Client: Which surface of the target, an ADP ribosyltransferase domain-containing protein from Okeania, does this nanobody cover?

Consultant: It lies across several helical patches and a short strand with its adjoining loops. Every structure and outcome here is computed, reflecting how a model judges each variant's interface, and none is measured.

Client: These are the sequences, numbered straight along each chain without an antibody scheme.

Target: MNFMNNVVLCENNKLVAQVAKLSGMSSIEAAKSLSALERFTTSDFRKIRRADKEGKNEGNVKILNNFMHKMPAYDGDIYRGMSFSEKSIKSFIKQLKPHGDYTLDSVTSFTCDPKIAETYSGHCYQVVIRVKHNHSGVSISDFSAMYSESEVLVPKGTKYEVTNVPKEVKLGKVNYVDLEEISIEGNNFEHN

Starting nanobody: QVQLVESGGGLVQTGGSLRLSCAASGRTISTYPMGWFRQAPGKEREFVSSIRSDGGGSFYANSVKGRFTISRDNAKNTVYLQMNSLKAEDTAVYYCAAGSPGSPSIVFPSSAAYWGQGTQVTVSS

Structure prediction before any mutation:
């Protein structure tokens, strides 16, 4: 038990130093960031996302937000697979208006590999969100083999334009929702 | 073996631009993640930018985001770094690096399997 814990700490210390160097944060902040990231990706994702949605910028939510702000930015297309009941997919799609806004209400996990997002059982309604030109996110795959090799975290408040939504939802097929990220300065052009 | 040769460095004034090239030989780089690192005198080598083998995504250090753009041309076996709005702090030797095939990217120097010899970029005020 203690020997295995010491091996994990050794590997974490090397990664901690690497993250600190990449981000400019202290070693203590980097260690807290990696711990918060591990909890988010393994057991606490619902708890952290709920707290983030509720506006509680404390504890692991605050640590993850700072991490996402300081780490190297990922620029590219990202995807998120979601599974729904018939009732819940209709409710989800109804919220989305073509050319309307969609804002993340909590830190959200995407993948940069479309194949991973398109996995479905055929017994549920499947949606794949496709985001073109995303630049507000952090790839976490480079920090160790223990994370998904394609995972990209995107912070709460990131805004998108809905560029496509299906007119009819289909069971047994992937239903696509297309988004494009809105720059923060783009809001200024809505003032005629 | 992959051989990497950087070019395009030089002396430039603050606010200016340079385009670095990294020509690869020995193997095609189409399956390799590629990146740029830099090392200023008395400092450790630091990450600048990297690009996936398929060109599907790019990574940027916060200090260069919005000013530098990485790109690749697999037909020419070459990687580029367009550097705009250069600052004195960008003065360094810039190194091209290739990772292992199958790796998603290179953000740590220890992840690089191959290095170029570097090209000097000097930004005068």

How do they meet?

Consultant: The binder's Ser58 and Tyr60 form backbone hydrogen bonds with target Asp75 and Ala73. Its CDR3 loop reaches target Gln18, Leu22, Asp142 and Phe143. This design is our first baseline, the best so far, on which each step builds.

Client: The first step gives the binder phenylalanine in place of Gly56, asparagine in place of Gly57, tyrosine in place of Phe59 and isoleucine in place of Phe108.

Consultant: That ranks far worse, with no reliable placement on the target. The CDR2 glycines skimmed target Tyr74 and Gly76, where room may be limited, and Phe108 lay against target Gln18, Leu22 and Phe143. No single change can be blamed.

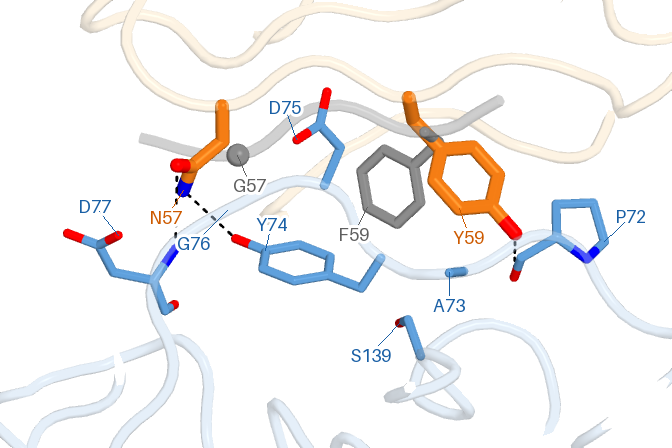
Tyr59 and Asn57 near target Tyr74 and Asp75, with old side chains gray, new ones orange and target residues blue. Each close-up shows one of several predicted models, with close polar atoms joined by dashes; the discussion ignores those that don't recur across predictions.

Client: What about phenylalanine in place of Val107, in CDR3?

Consultant: It ranks better and becomes the baseline. Valine reached only target Leu22, while the ring also meets Asp142 and Phe143, although the binder's Phe108 gives up Phe143. The larger side chain probably spans this mostly hydrophobic patch more fully.

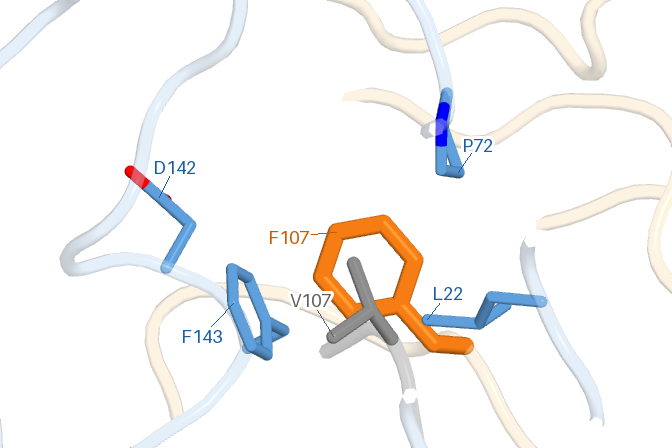
Phenylalanine in place of Val107, with target Leu22, Asp142 and Phe143.

Client: Next come phenylalanine in place of Arg52, threonine in place of Ser58, valine in place of Phe107 and aspartate in place of Ala113.

Consultant: They are expected to hurt badly, and the model finds no convincing arrangement. The set removes both the new ring and the CDR2 arginine that forms a salt bridge with target Asp142. Ala113 had no stable contact to lose.

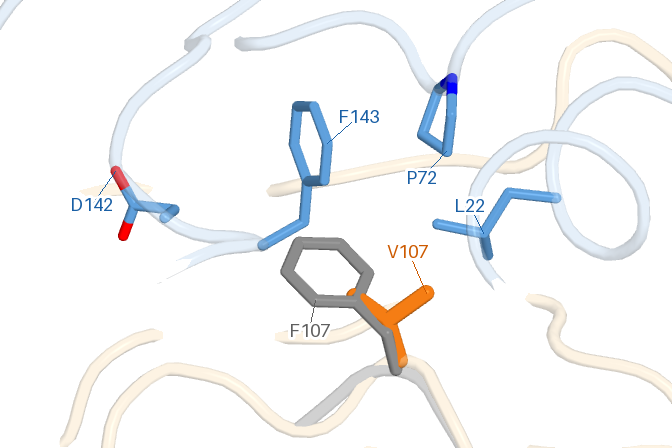
Valine in place of Phe107, overlaid on the baseline pose by target Leu22 and Phe143.

Client: And lysine in place of Arg52, threonine in place of Ser58, and leucine in place of both Phe59 and Phe107?

Consultant: This step ranks far worse. The nanobody sits differently, and none of the four residues holds a lasting contact. Keeping the charge at 52 and hydrophobic groups at 59 and 107 does not preserve the fit in this combination.

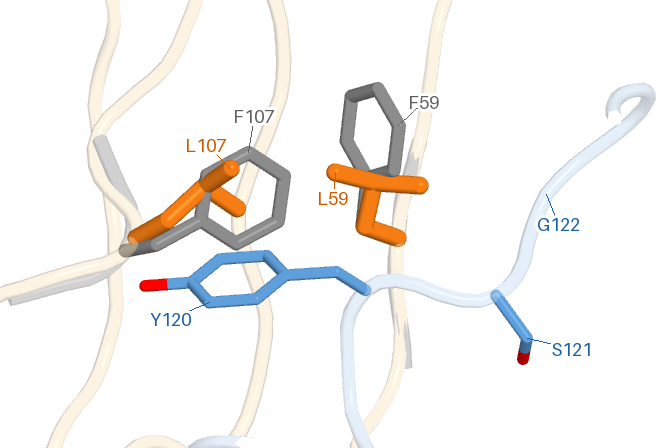
Leu59 and Leu107 with target Tyr120, Ser121 and Gly122, the old binder overlaid on the new pose.

Client: Suppose the only change is tyrosine in place of Arg52.

Consultant: Even alone, it ranks far worse, leaving the binding mode uncertain. Tyrosine cannot form arginine's salt bridge with target Asp142, which suggests that this charge pair helps position the binder.

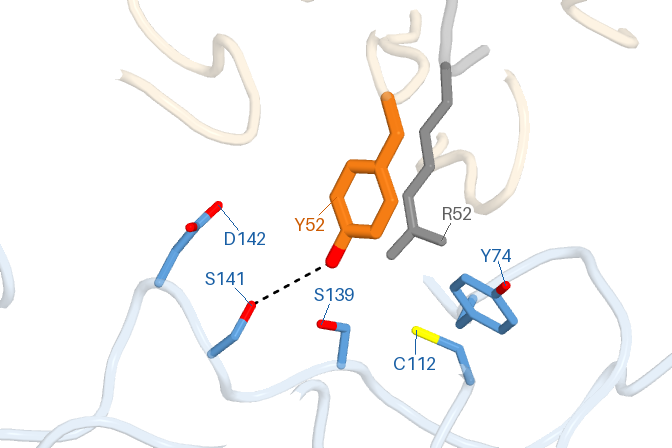
Tyrosine in place of Arg52, near target Tyr74 and Asp142.

Client: How about serine in place of both Thr28 and Gly56, arginine in place of Pro104 and glutamate in place of Ser110?

Consultant: Together they are expected to help, and all four enter the baseline. Pro104 only grazed target Asp142, whereas Arg104 forms a salt bridge with it. Glu110 pairs with target Lys21, where Ser110 had no persistent contact, and the binder's Arg52 now rests against target Tyr74. Ser28, in CDR1, has no steady partner, and Ser56 touches only lightly. Complementary charges are a plausible explanation, though no change is isolated.

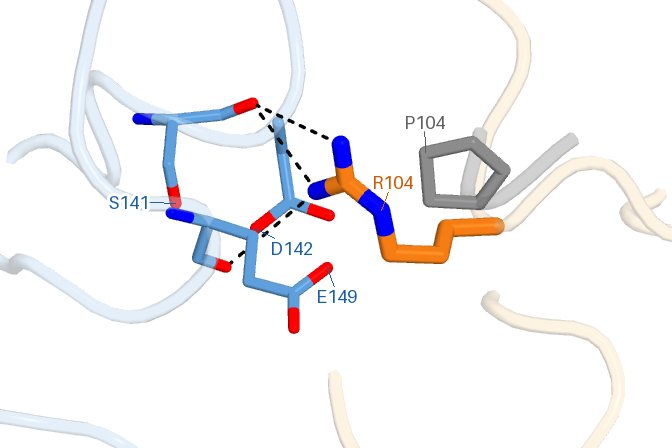
Arginine in place of Pro104, with target Ser141, Asp142 and Glu149.

Client: Now take tyrosine in place of Ser58, threonine in place of Ser105, leucine in place of Phe108 and arginine in place of Glu110.

Consultant: The variant ranks far worse and has no dependable pose. Arg110 puts a positive charge where glutamate paired with target Lys21, so repulsion is possible, but the other changes could matter as much.

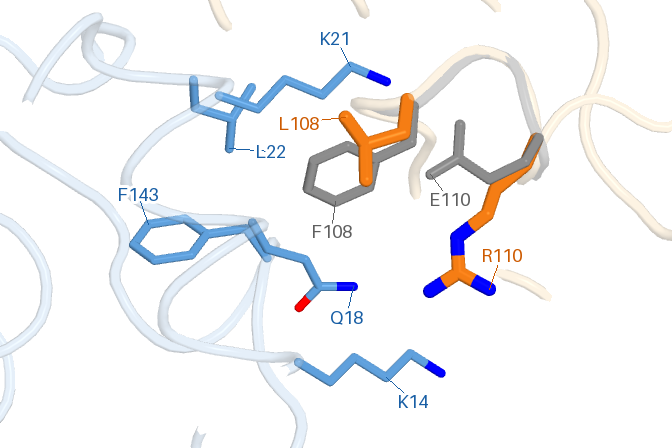
Arg110 and Leu108 overlaid on the baseline pose by target Gln18, Lys21 and Leu22.

Client: What does phenylalanine in place of Arg52 do by itself?

Consultant: It ranks worse. The ring still lies against target Tyr74, but arginine's hydrogen bond to that residue and its salt bridge to Asp142 are gone. The binder's Arg104 and Phe59 also lose Asp142, and new contacts with target Ser150, Ser139 and Pro72 apparently do not compensate. Arg52 seems to support a network that packing alone cannot replace.

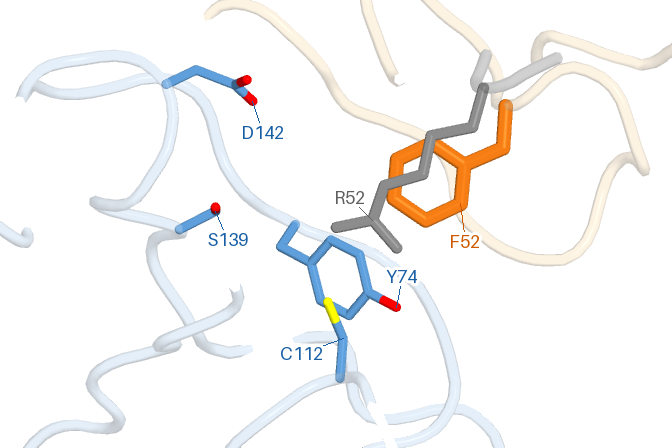
Phenylalanine in place of Arg52, beside target Tyr74 and Asp142.

Client: Consider glutamate in place of Arg52, threonine in place of Gly57, isoleucine in place of Phe107 and glutamine in place of Glu110.

Consultant: That is expected to hurt greatly, and no clear complex emerges. Glu52 would bring a negative charge toward target Asp142, while neutral Gln110 cannot keep the salt bridge to target Lys21. Either could contribute.

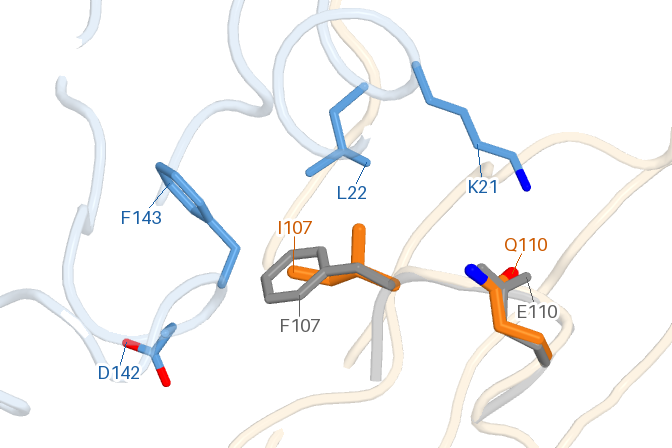
Ile107 and Gln110 overlaid on the baseline pose by target Lys21, Leu22 and Phe143.

Client: And histidine in place of Ser105?

Consultant: It ranks far worse. Serine only brushed target Asp142, and histidine both hydrogen-bonds to it and presses against it. However, the binder's Arg52 loses target Tyr74, and Phe59 trades Asp142 for Ser139. The larger residue may disturb its neighbors, so a local gain can cost more elsewhere.

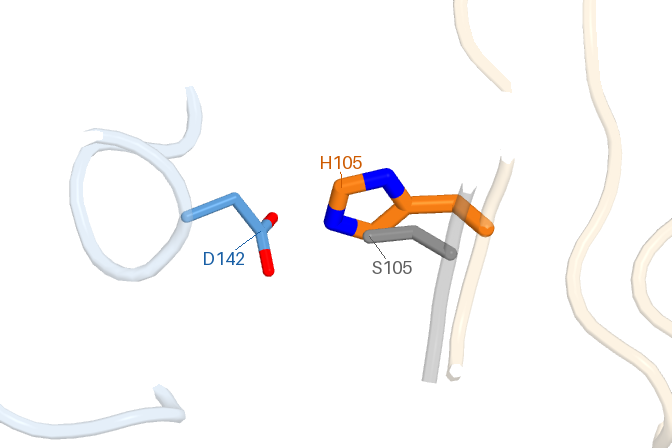
Histidine in place of Ser105, beside target Asp142.

Client: Then there is aspartate in place of Gly57, tryptophan in place of Arg104, valine in place of Phe107 and methionine in place of Phe108.

Consultant: This set ranks far worse, without a trustworthy placement. It removes one charge partner of target Asp142 and both CDR3 rings on target Leu22, and their shares of the loss cannot be separated.

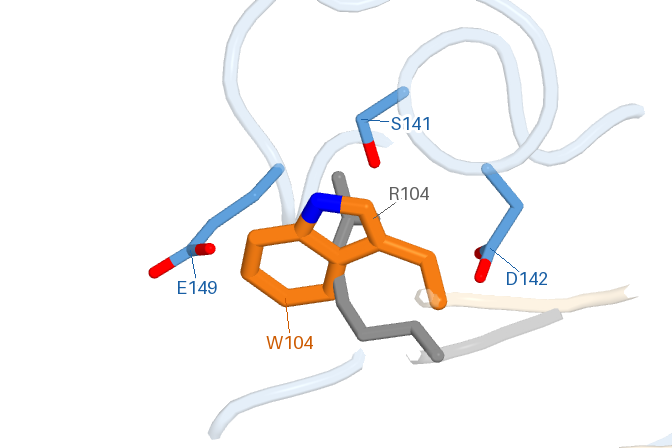
Tryptophan in place of Arg104, overlaid on the baseline pose by target Asp142 and Glu149.

Client: What happens with tryptophan in place of Phe107?

Consultant: The change is expected to hurt. Tryptophan keeps target Leu22 and Phe143 and adds Pro72, but leaves Asp142. The binder's Arg52 loses both Tyr74 and Asp142, while Arg104 gains a hydrogen bond to target Ser150. With valine also ranking below phenylalanine, this site seems to prefer an intermediate size.

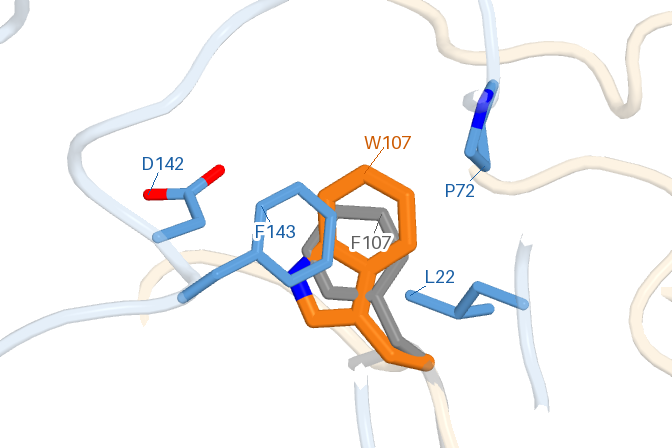
Tryptophan in place of Phe107, among target Leu22, Pro72 and Phe143.

Client: What of isoleucine in place of both Arg104 and Phe107, histidine in place of Pro109 and glutamine in place of Glu110?

Consultant: They rank far worse. The binder shifts, and the salt bridges from positions 52, 104 and 110 all vanish. Ile107 retains only target Leu22, and the other new residues make just glancing contacts. Lost charge pairing and reduced packing may both count.

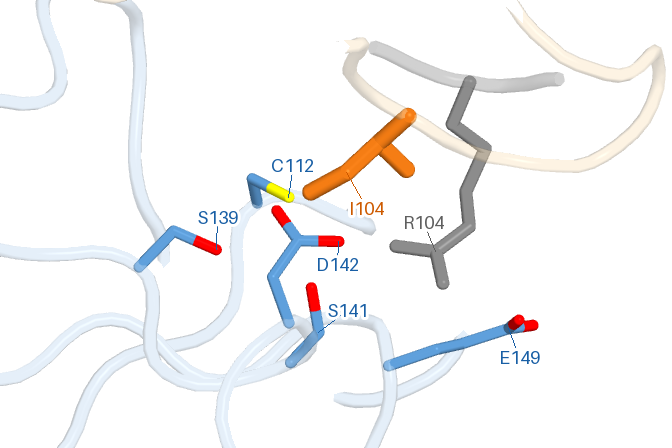
Isoleucine in place of Arg104, near target Cys112, Ser141 and Asp142.

Client: Take isoleucine in place of Gly57, glycine in place of Ser58, tyrosine in place of Phe59 and tryptophan in place of Phe108.

Consultant: The result ranks far worse, and its position is unresolved. Ser58 bonded to target Asp75 through its backbone, which glycine could also do, but added flexibility with bulkier neighbors might unsettle that pairing.

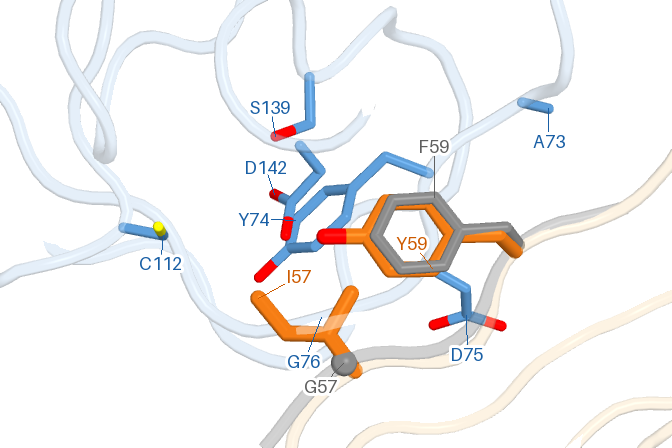
Tyr59 and Ile57 overlaid on the baseline pose by target Tyr74 and Asp75.

Client: How do tyrosine in place of Ser58, isoleucine in place of Phe107, methionine in place of Phe108 and alanine in place of Glu110 fare?

Consultant: They are expected to hurt severely, with no credible pose. The replacements at 107 and 108 stay hydrophobic but lack the flat rings that covered target Leu22, and alanine offers target Lys21 no charge.

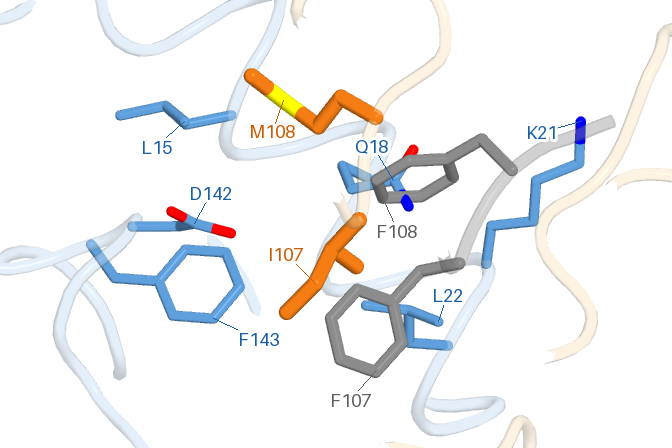
Ile107 and Met108 near target Gln18, Leu22 and Phe143.

Client: And lysine in place of Pro109?

Consultant: That one change ranks far worse, and the model cannot place the binder confidently. Proline's faint contact with target Lys21 does not explain this. Its rigid ring may shape CDR3, or the two lysines may repel.

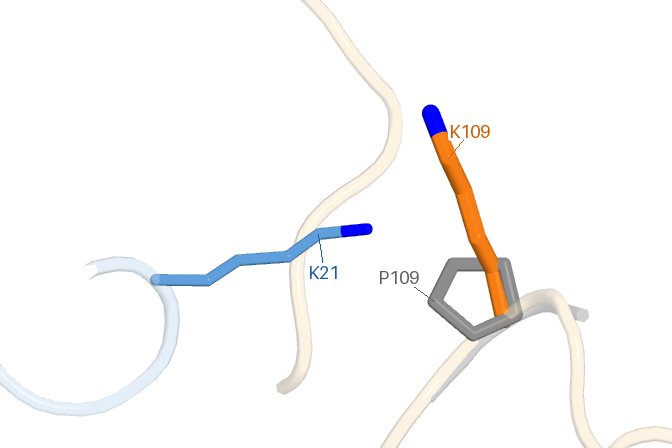
Lysine in place of Pro109, overlaid on the baseline pose by target Lys21.

Client: What about proline in place of Ser56, serine in place of Phe107, isoleucine in place of Phe108 and methionine in place of Glu110?

Consultant: The combination ranks far worse and yields no settled arrangement. It strips away the rings on target Leu22 and the partner of target Lys21, and proline could also distort CDR2.

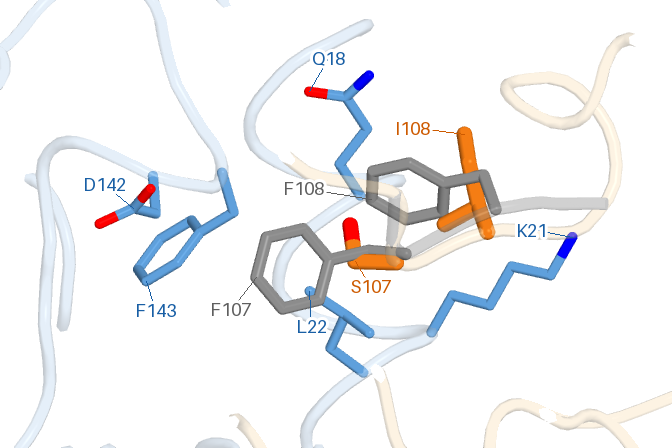
Ser107 and Ile108 overlaid on the baseline pose by target Leu22 and Phe143.

Client: Which design comes out best?

Consultant: The one carrying Ser28, Ser56, Arg104, Phe107 and Glu110. It ranks far better than the start, with a confidently predicted interface, though real binding is unknown.

Its sequence is: QVQLVESGGGLVQTGGSLRLSCAASGRSISTYPMGWFRQAPGKEREFVSSIRSDGSGSFYANSVKGRFTISRDNAKNTVYLQMNSLKAEDTAVYYCAAGSPGSRSIFFPESAAYWGQGTQVTVSS

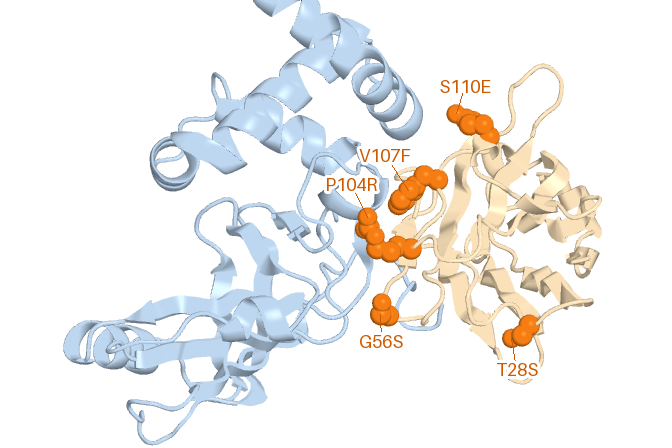
The final complex, with the target pale blue, the binder pale orange and changed side chains as orange spheres.

Client: So what does this target want from a binder?

Consultant: The predictions favor arginines at binder positions 52 and 104 facing target Asp142, glutamate at 110 facing Lys21, and phenylalanine at 107 spanning Leu22 and Phe143. The evidence is most direct for 52 and 107, which were changed alone. The best design also keeps Phe47 and Phe108 on target Leu22, Phe59 on Tyr74, and the backbone pairing of Ser58 and Tyr60 with the target strand.

The predictions disfavor phenylalanine or tyrosine at 52, histidine at 105, valine or tryptophan at 107 and lysine at 109. Added contacts appear to be a poor trade when they disrupt the network around target Tyr74 and Asp142.